Researcher: The target is a DUF2251 domain-containing protein from Sphingomonas.

Target sequence: MPHHFAVIDIYESAIQSKGQFGVVFKRDDESAYFYLLDMHKPAGNAIIAALDVGPAISVRSDAPVRVRWSEVSSVAGLFVGDVLTAIFETHSDEPKGRFVMHEDFRLF

Starting binder: MEKIYVRLKSPKEIEEYLKKYGLNAVVKKGENYVQLTLDEEKKGLEAAELISKTAKDAKLKSITLIPLGKFVLTIVKFRIFPINQ

In silico complex, binder last:
């Protein structure tokens, strides 16, 4: 019986409509990460930020995860059970990830 | 039981090893994983196999290949073992 390692990982991804940035969410049984990639960099140097979102995602939750871009605000959002949980802001020279605050909901 | 860190080669050592096989990537690692980005799935699989060989005393847990446009985000994860005296 063949066994495939990649079968068990959960991921979601989205590329900004302008094509400059992309995000990836990846979860397994130990960890969950939210990544920001610069699609204009060479493949080997594309990851520009990563946020450990494990604290915000219950290991017992089956809530669906989605990633979306707000093109107006140039912000990527991680949604857990349709609740905005973390963002990447891409307006600065040093894009960073963070967990959301109440006022961030209007960015979407 | 105490958590044992998997002994992985340094990012630079892994990068140099991959370069011998024509795979150019900036490697990042954490406690029990190695991550990098390549431009096709075949290269991601090759990198994952080579990285697994650099972790001689660690057991492979998973290889994840995540396509994103022209990139394939590649994550190689290893099992964490407790210290046995």

Modeller: All structures and binding effects here are computed predictions, with none measured in a laboratory.

Researcher: What does L38→W/I66→E do? Binder L38 grazes target A43, while I66 rests against target Y11, V24 and K26.

Modeller: It is expected to hurt, and the binder can no longer be placed reliably. A charge beside target V24 may be costly, as may the bulky tryptophan, so the starting binder remains the working design.

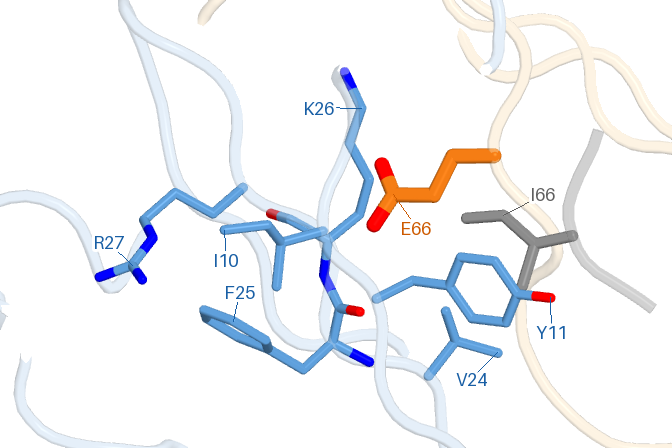
I66→E overlaid on the earlier pose near target Y11, V24 and K26, with the old side chain gray, the new one orange and target residues blue. In every panel, a dashed line is a polar contact in that particular model; the text follows the consensus of the predictions, so the two can differ.

Researcher: And S62→D/K70→L? S62 only brushes target D9, and K70 hydrogen-bonds to the backbone of target M39.

Modeller: This should hurt badly, and the binding position becomes uncertain. Aspartate might repel target D9, and leucine has no polar side chain, but the two effects cannot be separated.

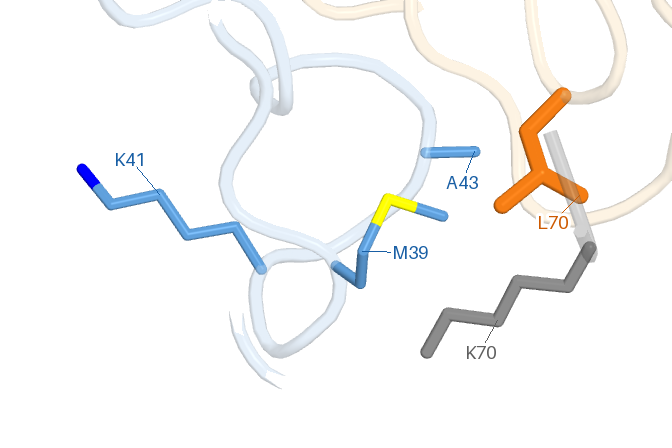
K70→L overlaid on the earlier pose near target M39, K41 and A43.

Researcher: Take L38→P/I75→V. L38 just reaches target A43, and I75 lies against target K26 and Y35.

Modeller: The pair is expected to hurt greatly, with no dependable complex. Proline lacks the backbone NH that strands use for pairing, so it may disrupt the binder's second strand.

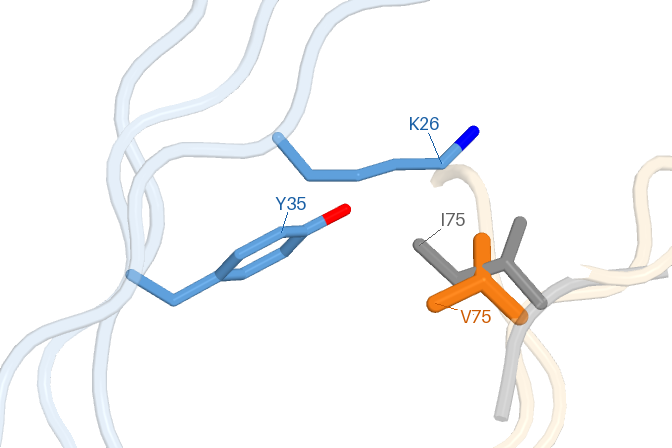
I75→V beside target K26 and Y35.

Researcher: What about I66→Q alone, at the contact with target Y11, V24 and K26?

Modeller: That is predicted to hurt, leaving the placement unclear. Glutamine is uncharged, so both it and glutamate may simply be too polar for this patch.

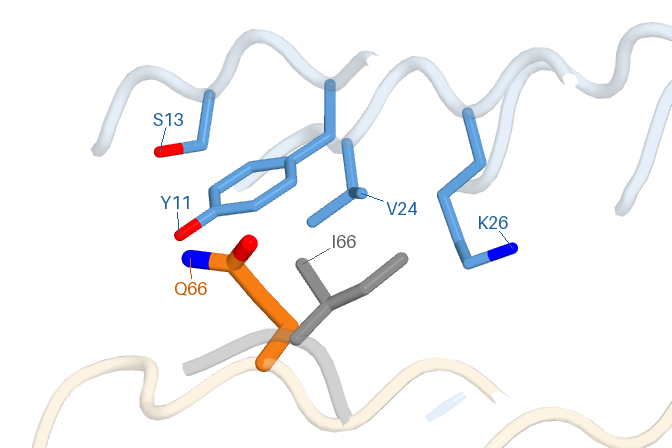
I66→Q near target Y11, V24 and K26.

Researcher: How does D39→N/P67→L fare? D39 has a glancing contact with target A43, and P67 sits against target Y11.

Modeller: Expect it to hurt; no trustworthy arrangement emerges. Losing either the charge or proline's backbone constraint could be responsible.

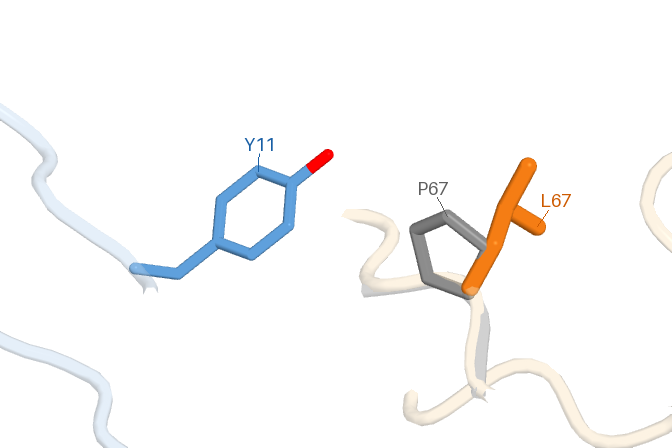
P67→L beside target Y11.

Researcher: Suppose the only mutation is P67→G, again opposite target Y11.

Modeller: It should hurt severely, with the docking unresolved. Glycine removes the ring that meets the tyrosine and loosens the backbone. Together with the leucine mutant, this suggests that proline's shape matters.

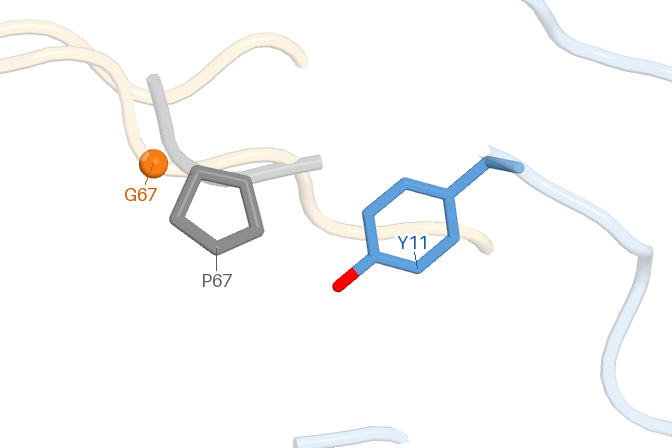
P67→G beside target Y11.

Researcher: What of K20→R/T37→F? K20, in the binder's helix, has no lasting target contact, and T37 touches target A43 and A46.

Modeller: This is expected to help greatly and becomes the working design. F37 meets target Y33 and Y35, while R20 stays clear. Binder V26 trades its contacts with target G44 and N45, including a backbone hydrogen bond, for I47. Binder N24 reaches target G44, and K28 reaches target Y33. New packing on the tyrosines plausibly explains the gain, though neither mutation appears alone.

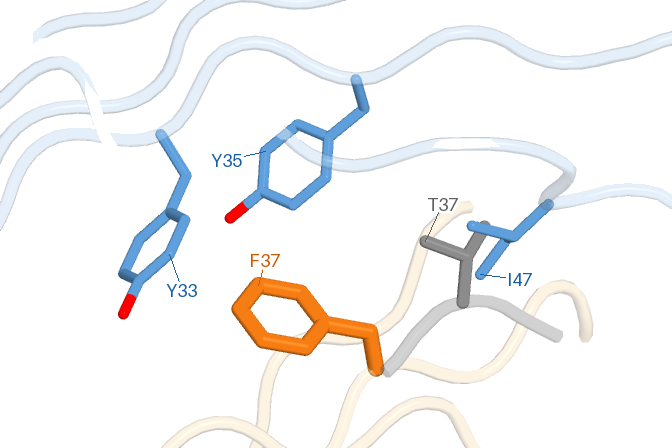
T37→F near target Y33, Y35 and I47, with the old binder overlaid on the new pose.

Researcher: Consider N24→D/L68→F. N24 touches target G44, and L68 nestles among target I15, G22, V24, L37 and M39.

Modeller: The prediction is that it hurts a great deal. D24 keeps its contact and F68 adds target S13 and A14, but binder I66 loses target V24 and K26, and F71 loses target P42. The ring may push its neighbours away, although the new charge could also contribute.

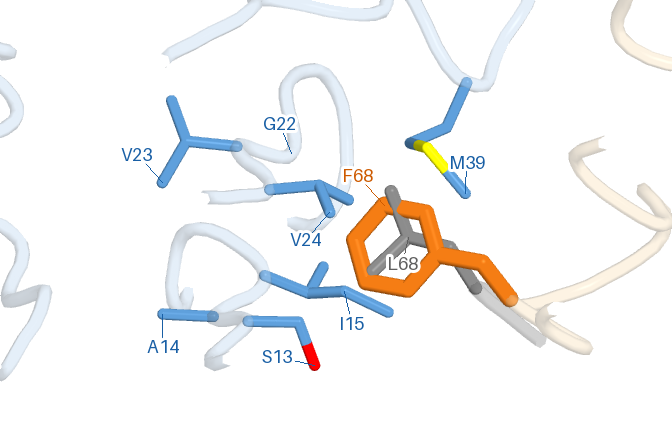
L68→F among target S13, A14, I15, G22, V24 and M39.

Researcher: And Q35→F/F71→W? Q35 now hydrogen-bonds to target S31, and F71 covers target L37, M39, P42, A43 and A46.

Modeller: It is expected to hurt heavily. The binder shifts, with F35 against target Y35 and I47 and W71 off target P42. The contacts recently gained by binder N24, V26 and K28 disappear. Either larger ring could be displacing the sheet.

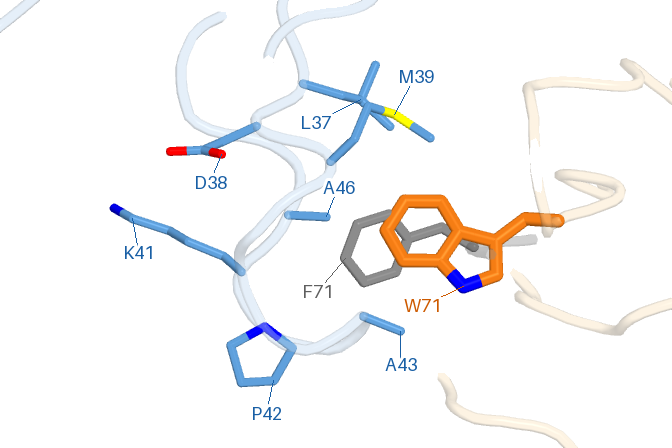
F71→W near target L37, M39, P42, A43 and A46.

Researcher: What happens with L8→E, in a binder loop with no persistent target contact?

Modeller: It is expected to help, and joins the working design. E8 stays off the target too. Elsewhere, binder Y33 hydrogen-bonds to target Y33, and binder Q35 leaves target S31 to touch target Y33 and hydrogen-bond to Y35. Binder I66 loses target K26, and F71 loses target P42. The effect seems indirect, and the contacts leave its cause open.

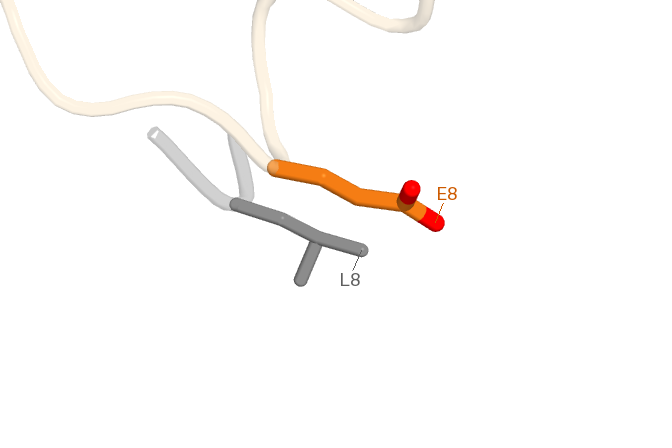
L8→E, with no target residue close enough to draw.

Researcher: How about K28→L, where the lysine leans on target Y33?

Modeller: No real change is predicted, so lysine stays. Leucine touches target Y33 and Y35, but binder L73 loses target V24, perhaps offsetting the gain.

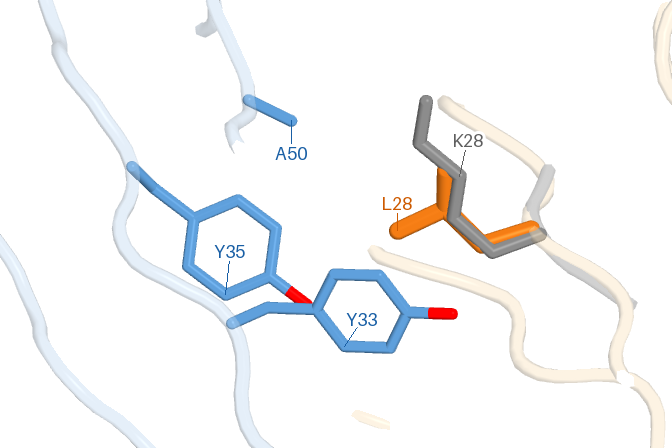
K28→L near target Y33, Y35 and A50.

Researcher: And N24→S/K28→R, at the contacts with target G44 and Y33 respectively?

Modeller: That should be neutral, and is not kept. Each replacement retains its partner, suggesting some latitude in side chain at both sites.

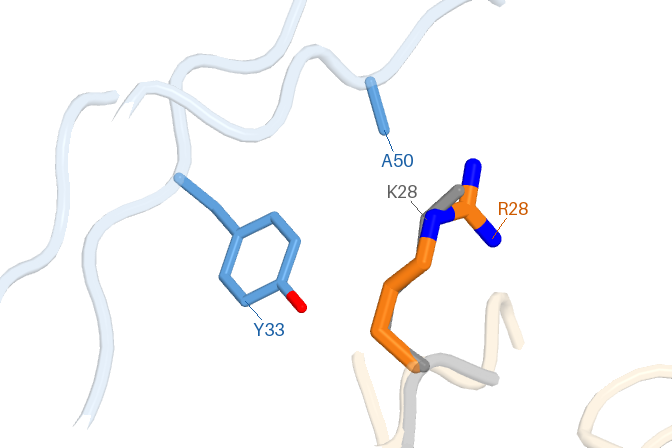
K28→R near target Y33 and A50.

Researcher: What does I75→V do alone? The isoleucine currently touches target K26.

Modeller: It is expected to make little difference and is left out. Valine keeps that contact, and binder K70 hydrogen-bonds to the target M39 backbone. This points to the proline in L38→P/I75→V as the problem, although the background differs.

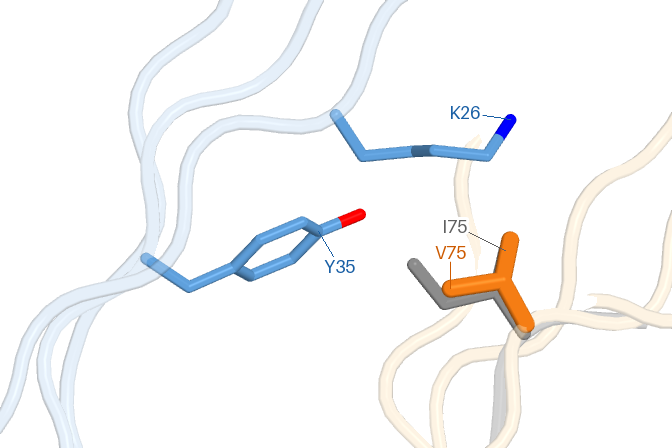
I75→V beside target K26 and Y35.

Researcher: Take K70→Y. In the working design, K70 only skims target M39 and K41.

Modeller: Predicted binding is about the same, so the mutation is dropped. Y70 hydrogen-bonds to the target M39 backbone, and binder F37 reaches target L37. That hydrogen bond comes and goes with little effect, so it probably contributes little.

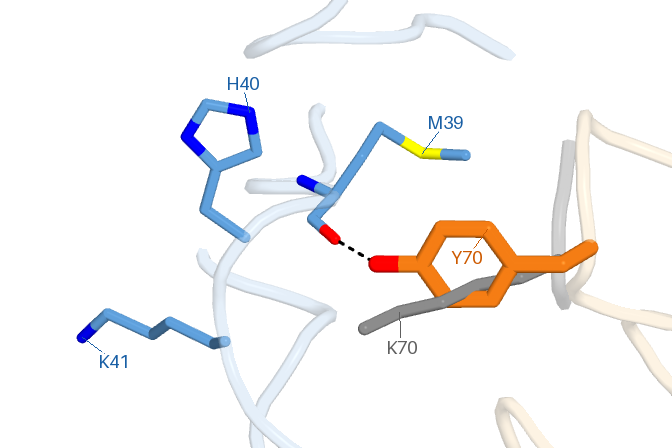
K70→Y near target M39, H40 and K41.

Researcher: What about I66→S/G69→W? I66 contacts target Y11, and G69 lies just within reach of target I15 and M39.

Modeller: These should hurt sharply, and the complex is no longer well defined. Serine gives up nonpolar surface, while tryptophan may crowd the interface or strain a loop that needs glycine's flexibility.

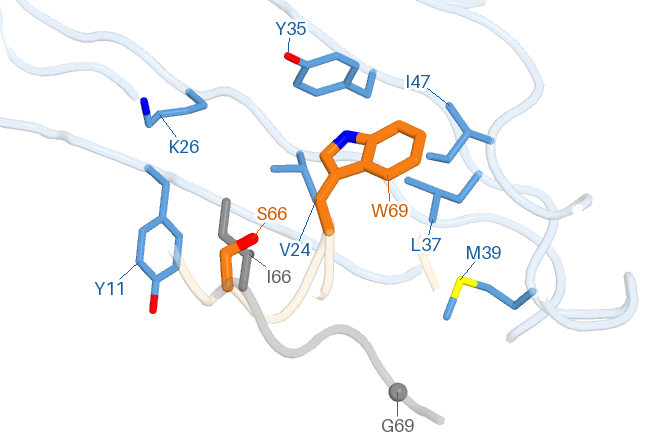
I66→S/G69→W overlaid on the earlier pose near target Y11, V24, L37 and M39.

Researcher: And I66→M, at that same contact with target Y11?

Modeller: It should neither help nor hurt, and isoleucine stays. Methionine touches target Y11 and V24, and binder K70 hydrogen-bonds to the target K41 backbone. Unlike glutamate, glutamine and serine, it is hydrophobic, which probably explains why it is tolerated.

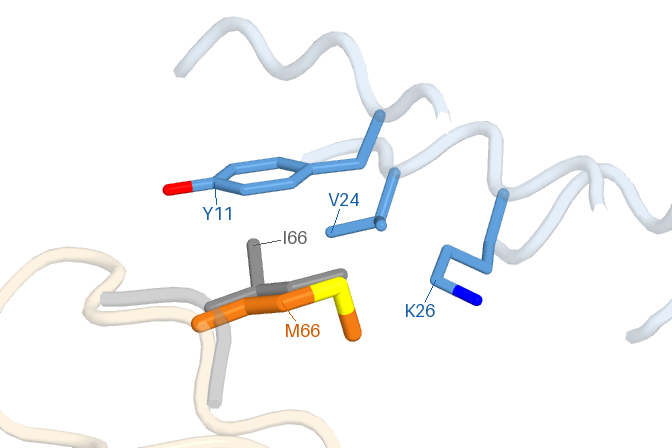
I66→M near target Y11, V24 and K26.

Researcher: How does L38→I/K77→L fare? L38 grazes target I47, while K77 forms salt bridges with target D28 and E30 and a hydrogen bond with S31.

Modeller: The expected effect is negligible, so neither is adopted. I38 remains marginal, and L77 touches both acidic residues without the polar bonds. Binder Q35 picks up target S31, F37 reaches target L37, and K70 bonds to the target M39 backbone. These may compensate, or the salt bridges may be worth little in competition with water.

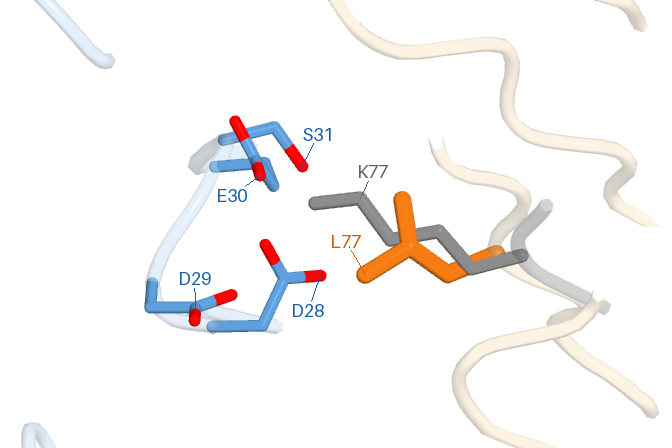
K77→L near target D28, E30 and S31.

Researcher: Consider Q35→R/L68→Y. Q35 touches target Y33 and hydrogen-bonds to target Y35, and L68 contacts target I15 and M39.

Modeller: This is expected to hurt badly, leaving no credible binding position. Tyrosine may be too bulky for the hydrophobic patch, as phenylalanine may have been, but arginine could also disrupt glutamine's contacts.

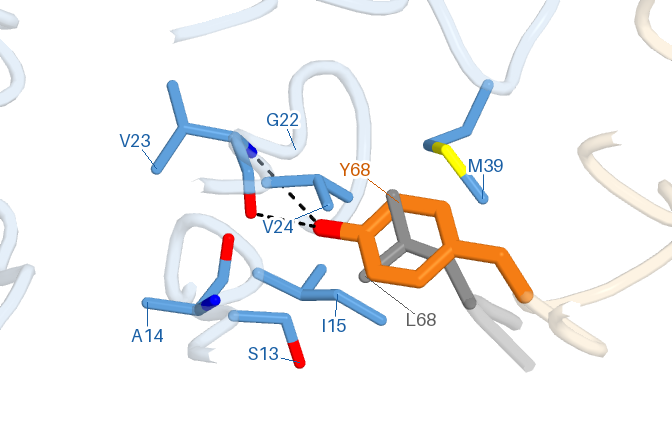
L68→Y among target S13, I15, G22, V24 and M39.

Researcher: What about K28→L/F37→V? K28 rests on target Y33, and F37 on target Y35 and I47.

Modeller: Together they are expected to help, and both enter the working design. V37 keeps the same partners, while L28 spans target Y33, Y35 and A50. Binder Q35 regains target S31, I66 regains target K26, and L73 touches target Y35. Since K28→L alone is neutral, the gain likely needs valine, perhaps because its smaller size lets the neighbours settle closer.

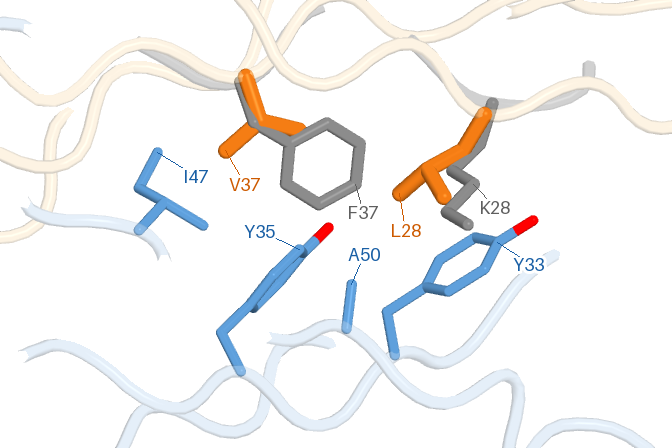
K28→L/F37→V near target Y33, Y35, I47 and A50.

Researcher: Which design comes out best overall?

Modeller: The one carrying L8→E/K20→R/K28→L/T37→V. It is predicted to bind far better than the starting binder, with a confidently modelled interface.

Its sequence is: MEKIYVREKSPKEIEEYLKRYGLNAVVLKGENYVQLVLDEEKKGLEAAELISKTAKDAKLKSITLIPLGKFVLTIVKFRIFPINQ

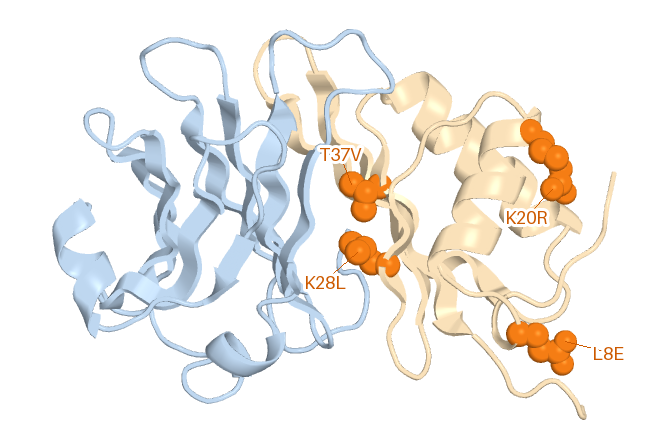
The whole final complex, with the target pale blue, the binder pale orange and side chains that differ from the start as orange spheres.

Researcher: What does this target want from a binder?

Modeller: The predictions favor a sheet of moderately sized hydrophobic side chains. Binder V26, L28 and V37 cover the patch around target Y33, Y35, I47 and A50. Binder L68, F71 and L73 cover the region around target I15, V24, L37 and M39. Position 66, facing target Y11 and V24, does best with isoleucine or methionine, and position 67 with proline.

Polar groups complete the modelled interface. Binder Q35 hydrogen-bonds to target S31 and Y35, binder Y33 to target Y33, and binder D39 to the backbone of target G44, N45 and A46. Binder K61 and K77 meet the acidic stretch from target D28 to E30, though K77 seems replaceable.

The predictions argue against polar residues at binder position 66 and glycine at 67. Less certainly, because these come paired with other mutations, they disfavor proline at 38, phenylalanine or arginine at 35, aromatic rings at 68, and tryptophan at 69 or 71.